# Binder notebook: variants against the transcriptional regulator TtuA

A methionine on a helix of the target marks this site: a flexible, oily side chain with tyrosines, a proline and a valine-rich strand nearby, and a patch of acidic residues off to one side. The target is the HTH-type transcriptional regulator TtuA from Alphaproteobacteria, possibly one domain of it. The binder is an 81-residue minibinder. Every structure and every outcome here is computed from a model; nothing has been measured.

Target sequence: MSRLPPLRLLTTFETVSRLGSMREAATRLNVTQPAVTQALKALEEHVGAPLIDRTTRPARLTEAGQQLARATRDGLDLIADTIEEIRISAGLEEQRLTVACTIGMATYWLMPRLTDFYARYPDVMVNVQVPPTDLPAISQGTDLVLRYGAGNWNDGETTKLFDETVCPVGRPALVERLLASGEGLAQAPLIHVRSTETRHWAGWSDYLTLRGLGKPGSAGQTFDNYVQAVQATLDTRGLMLGWYSITDGLVTDGSLVHWPEGALDLGTGYYATVNPNGAQKAAVKAFVRWLGDMRLALETP

Starting binder sequence: SDRSIFARLFALFAKDGNINFSYLYRILKRLASGDDSGERLFRRVVRRNSDMSDEEFEKLLRAARRFAKRFFRRFFRRFRR

The two are predicted to dock like this:
């Protein structure tokens, strides 16, 4: 076992080093300034070297002091973080929620709304599983799935969150240039999202066919997911198919604009499906209640 | 923009198809309150998951800190209602 000084000496020293002032440290620790000074001297005696250079005004940490301060902060933070994680984990399976959804859905729809969820349910630990496919399925260890489609799955209780729409989007300057050029949408630099298993998400070929605009030209790039596609679109590499669940916020804040009159409603939406095997967990019930409250708020001005 | 930085953060925090949203939230909370353990944890995650330059990292850190502060400002207003 290594010899350590009393923990109070280390925490006092760390506080002094972080605040740069014995007076402020005494206030923060709710002790007197002489008590802080005494603790620092006791720590220096334990270590066998000066930790504070008192020959300067203001006093500074010695090189040994800087080394110890960093080690103490890192160690105390590790201990504090571990205690917090034990508290959360030991709290229970009842407070753990695992949601499966695409990275695009997680990034652009779920995460912005989770601040409200955590305001109501601060003790729920939320994990998001992002499977390699565009249509996550209920699996062992998943409590709830958010997925796009027509809503006709039979693997659990399914609730519609919202209708989905699609519209080409791009940077304002690119869209303006393409419209001014008179070239058709099919000949624009199109950003494609690769889908290995899905016929549920419309691609550019589907979109252009439905609009009577021909086939996509050869100028485009293909990316593995919607997050990459959004980044490429923001970098002015071309136009992507914008979905409400992915790009609505970027259009609203002006980062992207819709192609004029480009919106299509494909009769699909986003749905939540609860895994029946874990539906009674407190975290699942909390999330389902929150989803219901959020849907009602969206329907009511 | 905040949405652009958030997409980058989300991609960097993904590991084997899993993202611990509670862990990400905790890091953002610490970043919003200062740069002690929050910055250290953030650096560890980013360095583990990308080879970006020090200059690119500092830009990302500043943007993440601004984003985190807006998270907390919105969070507090919601609670006070």
């Amino acid at each position: 076992m290594s010899r350590l000084p009393p923990l109070r000496l280390l925490t006092t020293f760390e506080t002094v080093s972080r605040l740069g002032s014995m007076r402020e440290a005494a206030t923060r620790l709710n002790v007197t300034q002489p008590a802080v000074t005494q603790a620092l001297k006791a720590l220096e005696e334990h270590v066998g070297a000066p930790l504070i250079d008192r020959t300067t005004r203001p006093a500074r940490l010695t090189e040994a002091g800087q080394q110890l301060a960093r080690a103490t902060r890192d160690g105390l933070d590790l201990i504090a973080d571990t205690i917090e994680e034990i508290r959360i984990s030991a709290g229970l399976e009842e407070q753990r929620l695992t949601v499966a959804c695409t990275i695009g859905m997680a990034t652009y729809w779920l995460m912005p709304r989770l601040t409200d969820f955590y305001a109501r349910y601060p003790d729920v630990m939320v994990n998001v599983q992002v499977p390699p496919t565009d249509l996550p399925a209920i699996s062992q260890g998943t409590d709830l799935v958010l997925r796009y489609g027509a809503g006709n799955w039979n693997d659990g209780e399914t609730t519609k969150l919202f209708d989905e729409t699609v519209c080409p989007v791009g940077r304002p300057a690119l869209v303006e240039r393409l419209l001014a050029s008179g070239e058709g949408l099919a000949q624009a630099p199109l950003i494609h999202v690769r889908s290995t298993e899905t016929r549920h998400w419309a691609g550019w070929s589907d979109y252009l066919t439905l609009r009577g605009l021909g086939k996509p030209g050869s100028a485009g790039q293909t990316f593995d997911n919607y997050v990459q596609a959004v980044q490429a679109t923001l970098d002015t590499r071309g136009l992507m198919l914008g979905w409400y669940s992915i790009t609505d916020g970027l259009v609203t804040d002006g980062s992207l604009v819709h192609w004029p009159e480009g919106a299509l409603d494909l009769g699909t939406g986003y749905y939540a499906t609860v895994n029946p095997n874990g539906a009674q967990k407190a975290a699942v019930k909390a999330f389902v209640r929150w989803l219901g409250d959020m849907r009602l708020a969206l329907e009511t001005p | 923009s905040d949405r652009s930085i958030f997409a980058r953060l989300f991609a960097l925090f993904a590991k084997d198809g899993n993202i611990n949203f509670s862990y990400l939230y905790r890091i953002l909370k610490r970043l919003a309150s200062g740069d002690d353990s929050g910055e250290r944890l953030f650096r560890r995650v980013v360095r583990r998951n990308s080879d970006m330059s020090d200059e690119e990292f500092e830009k990302l850190l500043r943007a993440a800190r601004r984003f985190a502060k807006r998270f907390f400002r919105r969070f507090f207003r919601r609670f006070r209602r």

The methionine is Met111. Around it on the target lie Thr107, Tyr108, Pro112, Leu114, Thr115, Tyr118 and the strand from Met125 to Gln129; the acidic patch includes Asp77, Asp81 and Glu84. Each variant below is compared with the baseline, the best design so far.

## L28F, L41V, F79Y

Three substitutions fall on binder helices 2, 3 and 4. The starting design has no trustworthy placement on the target, so no contacts can be assigned to Leu28, Leu41 or Phe79.

The predicted binding outcome for L28F, L41V and F79Y, with the baseline as the point of comparison, is a wash. The new side chains have no reliable placement either, so the contacts explain nothing here. The starting design remains the baseline.

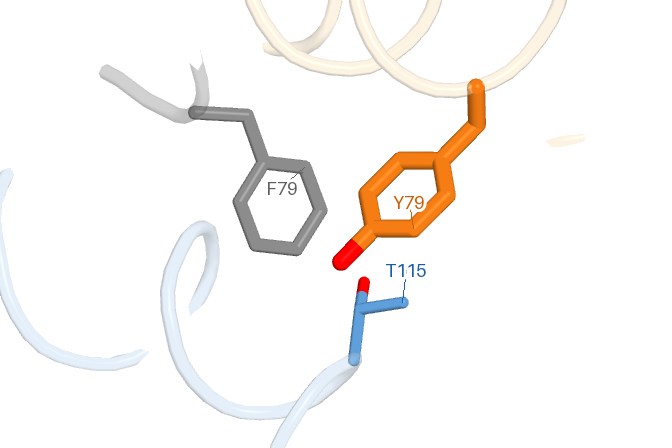
Close-up of F79Y with target residue Thr115, the old binder laid onto the new pose; the old side chain is gray, the new one orange and the target's residue blue. Throughout, dashed lines are the polar contacts of just the one model drawn; some don't hold up in repeat predictions, and the text doesn't count them.

## R3L, F6W

Both substitutions sit on binder helix 1. Arg3 and Phe6 also start without a dependable placement.

On the matter of R3L and F6W, predicted binding improves. Leu3 now lies against target residues Tyr108, Gly249 and Leu250, and Trp6 covers Met111. A likely reason is that nonpolar side chains suit this largely nonpolar surface better than a charged arginine does, though the two changes are not separated. Both enter the baseline.

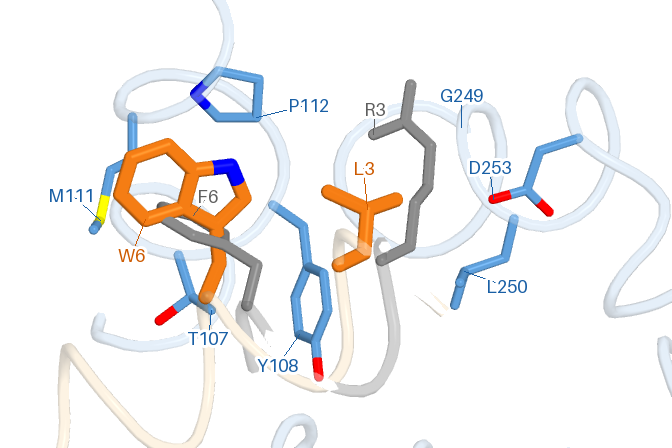
Close-up of R3L and F6W with target residues Thr107, Tyr108, Met111, Pro112, Gly249, Leu250 and Asp253.

## F21M, F75N

Phe21, on binder helix 2, packs against the target's Met111, Leu114, Tyr118, Val126 and Val128, and its backbone hydrogen-bonds with that of Val126. Phe75, on helix 4, touches Pro112 and Thr115.

Variant F21M, F75N: target binding is predicted to be preserved. Met21 keeps Met111, Val126, Val128 and the backbone bond, and adds Ala106; Asn75 keeps only Pro112. The whole pose shifts, however: Leu3 leaves its earlier partners for Gln228, while Tyr25 gains Leu114 and a hydrogen bond to Thr115. With so much moving, the result cannot be assigned to either side chain. The baseline stands.

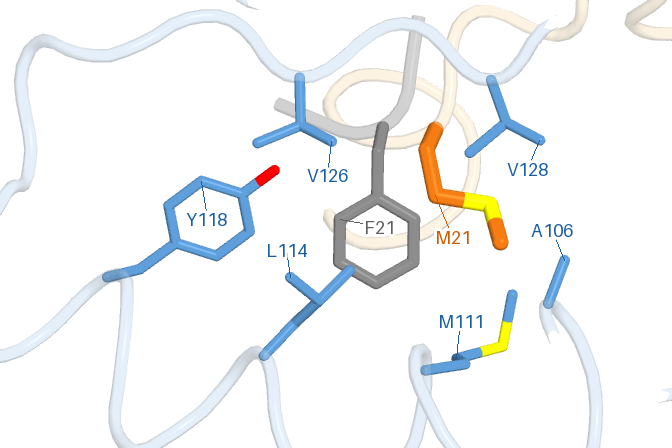
Close-up of F21M with target residues Ala106, Met111, Leu114, Tyr118, Val126 and Val128.

## Y25I, R26L

These neighbors are on binder helix 2. Tyr25 packs against the target's Thr115 and Tyr118; Arg26 makes only marginal contact with Ile88.

The complex formed by the target and the binder bearing Y25I and R26L is likely no different from the baseline complex. Ile25 keeps Tyr118 but loses Thr115, while Leu26 settles onto Ile88. Perhaps the smaller side chain at 25 gives up about what the oilier one at 26 gains. Neither change is kept.

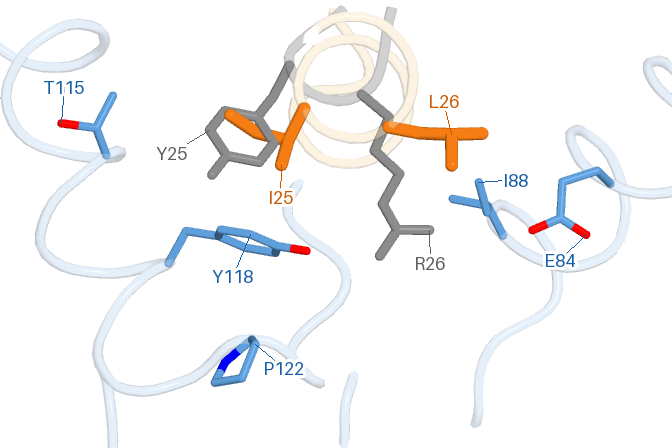
Close-up of Y25I and R26L with target residues Glu84, Ile88, Thr115, Tyr118 and Pro122.

## Y25M, R44E

Tyr25 is again the residue lying on the target's Thr115 and Tyr118. Arg44, on binder helix 3, packs on Leu78.

The predicted binding outcome for Y25M and R44E, with the baseline as the point of comparison, is a gain. Met25 holds the same two partners, and Glu44 has no steady contact. Elsewhere, Phe10 and Ile19 reach Met111 and Phe75 reaches Ala119, while Phe21 loses Met111 and Ser22 loses Tyr118. The direct contacts do not explain the gain; the resettled surroundings may contribute. Both substitutions are carried forward.

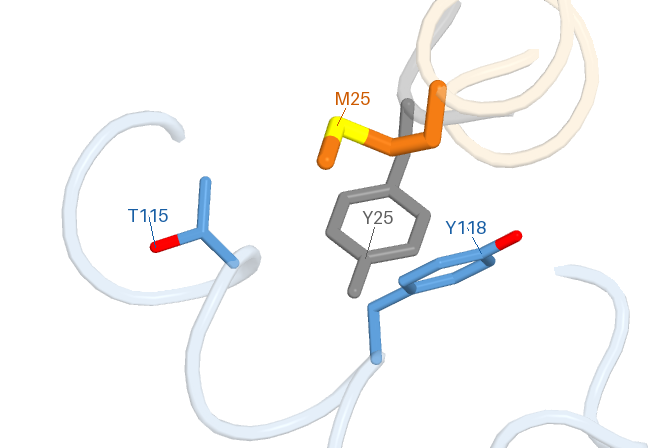
Close-up of Y25M with target residues Thr115 and Tyr118.

## A7E, F75L

Ala7, on binder helix 1, only grazes the target's Thr107, Tyr108 and Val227. Phe75, on helix 4, packs on Ala119.

On the matter of A7E and F75L, predicted binding suffers, and by a large margin. Glu7 rests on Thr107 and Val227, Leu75 keeps Ala119, and Phe10 loses Met111. A plausible cause is the cost of pressing a charged glutamate onto a mostly uncharged surface, but F75L came along with it. The baseline is unchanged.

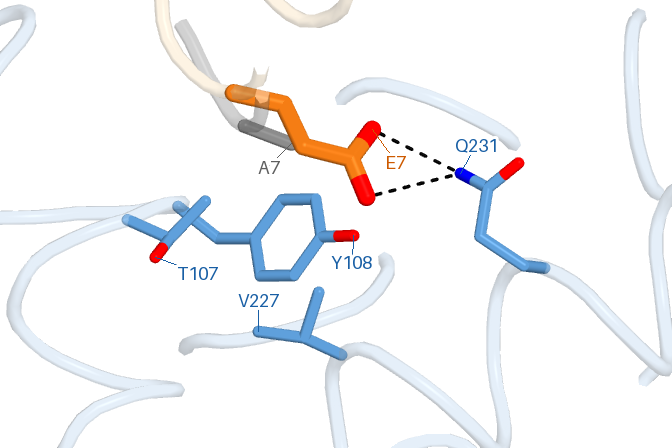
Close-up of A7E with target residues Thr107, Tyr108, Val227 and Gln231.

## M25I, F79D

Met25 packs on the target's Thr115 and Tyr118 from binder helix 2. Phe79, near the end of helix 4, packs on Ala119.

Variant M25I, F79D: target binding is predicted to be diminished. Ile25 keeps only Tyr118, and Asp79 touches nothing steadily. Ser22 also loses its hydrogen bond to the backbone of Val124, though Ala7 gains Tyr108 and Phe21 gains Met111. Trading a large nonpolar ring for a small charged group probably hurts, but the share of each substitution is unknown. Neither is adopted.

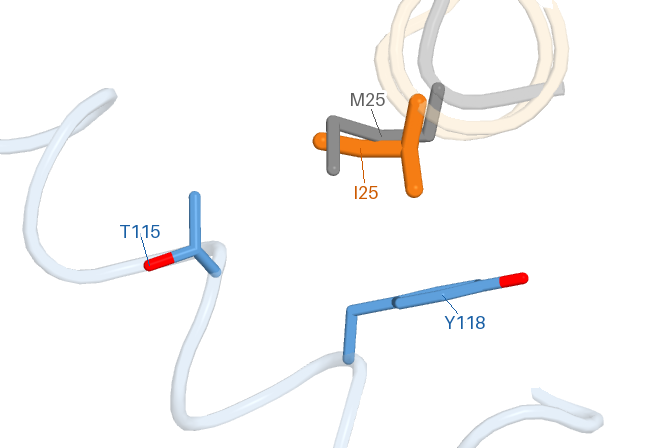
Close-up of M25I with target residues Thr115 and Tyr118.

## N18K, S37T

Asn18, on the binder's short strand, hydrogen-bonds to the target's Asn127. Ser37, on helix 3, is only marginally near Asp77.

The complex formed by the target and the binder bearing N18K and S37T is likely looser than the baseline complex. Lys18 lies on Gln129 instead of bonding to Asn127, Thr37 has no steady contact, and Ser22 loses Met125. Lysine may fit poorly because its charge finds no acidic partner here. The baseline stays as it was.

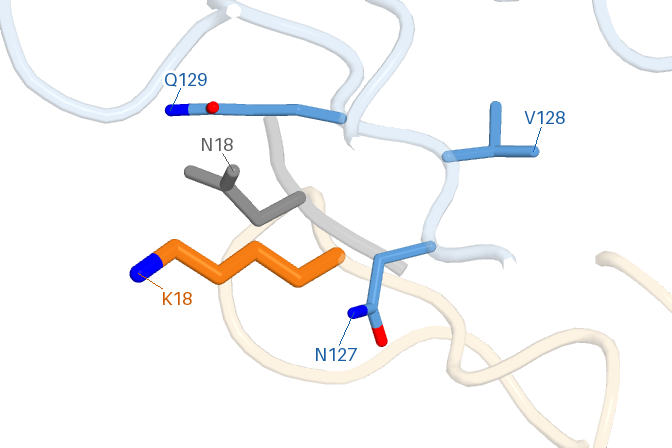
Close-up of N18K with target residues Asn127, Val128 and Gln129.

## A7P, S22T

Ala7 still only grazes Thr107, Tyr108 and Val227 of the target. Ser22, on binder helix 2, hydrogen-bonds through its side chain to the backbone of Val124 and Val126, and packs on Met125.

The predicted binding outcome for A7P and S22T, with the baseline as the point of comparison, is a gain. Pro7 packs firmly on all three of alanine's neighbors, and Thr22 preserves serine's contacts. Trp6 adds Thr107 and Phe21 adds Met111, while Leu3 gives up Tyr108. Proline's larger nonpolar surface may help, though the pair was tested together. Both join the baseline.

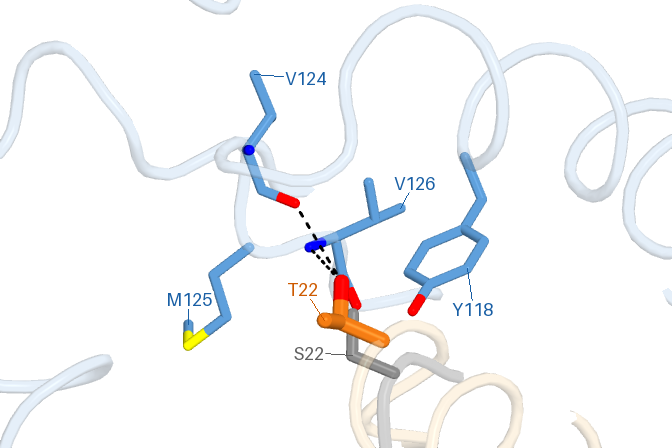
Close-up of S22T with target residues Tyr118, Val124, Met125 and Val126.

## F21Y, L24G

Phe21 now packs on the target's Met111, Leu114, Thr115 and Val126, with its backbone bond to Val126 intact. Leu24, also on binder helix 2, comes only marginally near Met111.

On the matter of F21Y and L24G, predicted binding suffers badly. Yet Tyr21 keeps most of the packing and the backbone bond, and its side chain adds a hydrogen bond to the backbone of Thr115. Gly24 touches nothing, Met25 loses Thr115, and Leu3 gains Pro112. One likely factor is that glycine removes nonpolar bulk and makes a helix more flexible; the effect of F21Y alone remains open. Neither substitution is kept.

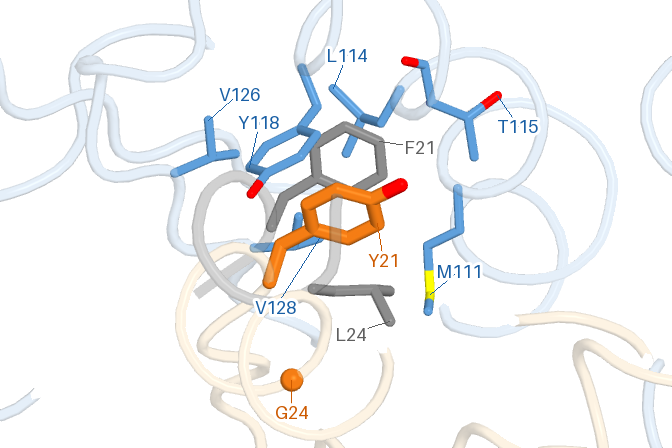
Close-up of F21Y and L24G with target residues Met111, Leu114, Thr115, Tyr118, Val126 and Val128.

## T22S, R30Q

Thr22 bonds through its side chain to the backbone of Val124 and Val126 and packs on Met125. Arg30, farther along binder helix 2, forms a salt bridge with the target's Asp81.

Variant T22S, R30Q: target binding is predicted to be preserved. Ser22 retains those contacts and adds a backbone bond with Val126; Gln30 has no steady partner. The lost salt bridge may have been worth little if water already competed for its charges. Thr22 and Arg30 remain in the baseline.

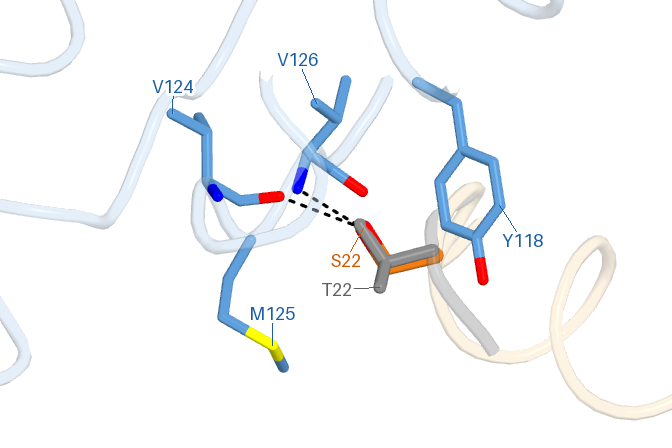
Close-up of T22S with target residues Tyr118, Val124, Met125 and Val126.

## N18V, F75M

Asn18 hydrogen-bonds to the target's Asn127 from the binder's strand. Phe75 packs on Ala119 from helix 4.

The complex formed by the target and the binder bearing N18V and F75M is likely tighter than the baseline complex. Val18 packs on Asn127 and Gln129, Met75 keeps Ala119, Phe10 gains Thr107 and Ile19 gains Val128. Uncharged, nonpolar valine may repay the lost hydrogen bond with packing, though F75M could share the credit. Both are carried forward.

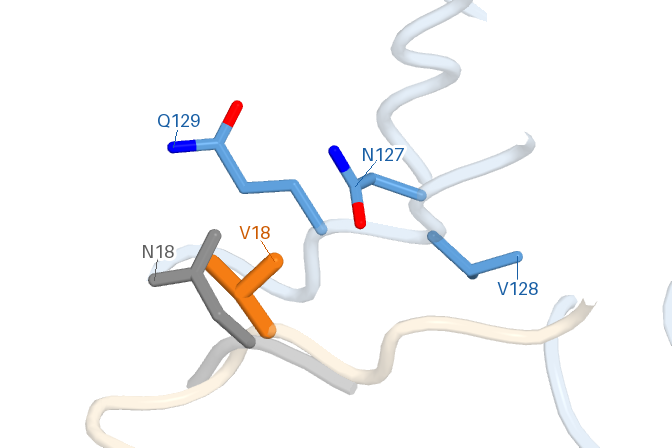
Close-up of N18V with target residues Asn127, Val128 and Gln129.

## R30K, E44R

Arg30 on binder helix 2 and Glu44 on helix 3 both lack steady target contacts in the current baseline.

The predicted binding outcome for R30K and E44R, with the baseline as the point of comparison, is a wash. This is despite new contacts: Lys30 and Arg44 each form a salt bridge with the target's Asp81, and Arg44 also packs on Leu78. Nearby, Arg40 pairs with Asp74, Tyr23 meets Glu85 and Leu41 meets Asp81. Opposite charges do attract, but freeing them from water has a cost that may cancel the benefit. The baseline stands.

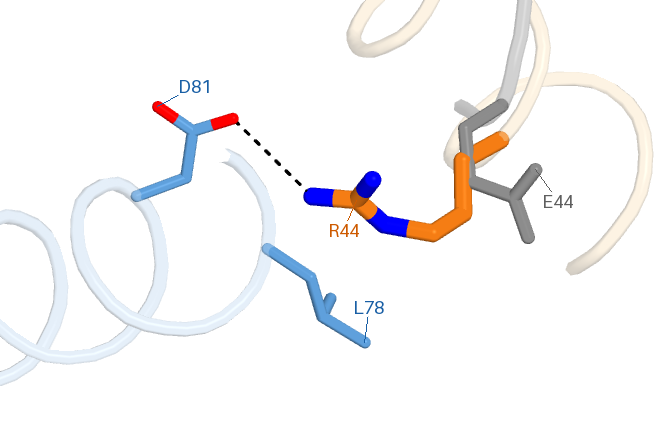
Close-up of E44R with target residues Leu78 and Asp81.

## D36S, L41Q, F71L

Asp36 and Leu41, on binder helix 3, have no steady target contact. Phe71, on helix 4, packs on Thr115.

On the matter of D36S, L41Q and F71L, predicted binding improves. Ser36 comes marginally near the target's Arg18, and Gln41 near Asp81 and Glu84. Leu71 keeps Thr115, which Met75 now reaches too. Polar glutamine should suit an acidic neighborhood better than leucine, but these contacts are too slight to explain the gain with confidence. All three substitutions enter the baseline.

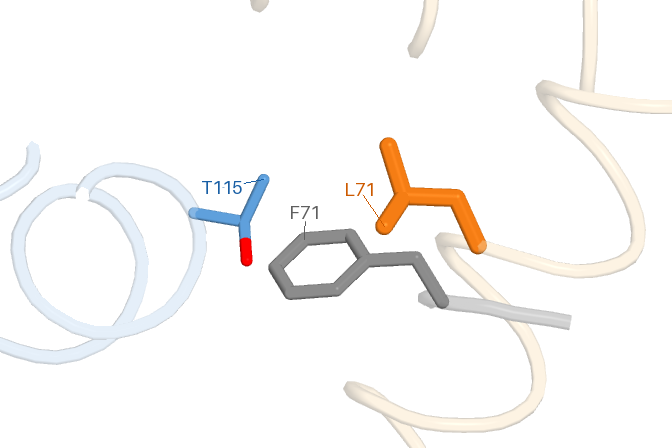
Close-up of F71L with target residue Thr115.

## The final design

This last baseline is the best design overall, predicted to be far better than the start, with a confident modelled interface.

Final binder sequence: SDLSIWPRLFALFAKDGVINFTYLMRILKRLASGDSSGERQFREVVRRNSDMSDEEFEKLLRAARRFAKRLFRRMFRRFRR

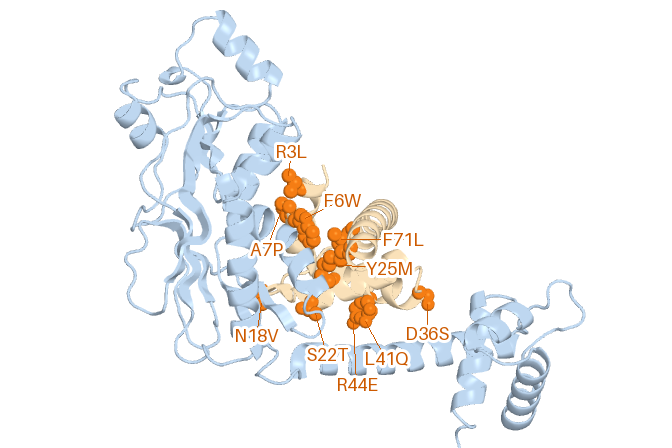
The whole final complex, target pale blue and binder pale orange, with the side chains that differ from the start as orange spheres.

## What this target wants from a binder

The predictions favor a nonpolar face on binder helix 1. Leu3, Trp6, Pro7 and Phe10 cover the target's surface around Thr107, Tyr108, Met111 and Leu250. Glutamate at 7 is best avoided, although its one test also changed position 75.

On the strand, position 18 favors valine over lysine, with the caveat that each came with a partner, and Ile19 packs on Met111 and Val128. At the start of helix 2, Phe21 fills the space between Met111 and Val126. Position 22 wants a small hydroxyl side chain that can reach the target's backbone; serine and threonine look interchangeable. Methionine suits position 25, while isoleucine there loses Thr115 both times it appears and never accompanies a gain. Glycine at 24 is a risk, though it was tested only alongside F21Y.

Helix 4 favors nonpolar side chains at 71, 75 and 79, toward Thr115 and Ala119. Aspartate at 79 loses that contact. The best choice at 75 is less certain, since every substitution there had company.

Toward the acidic patch, Arg26 and Arg40 form salt bridges with Glu84 and Asp77 in the final model. Extra charge pairs at 30 and 44 bring no predicted gain, so the nonpolar core deserves attention first.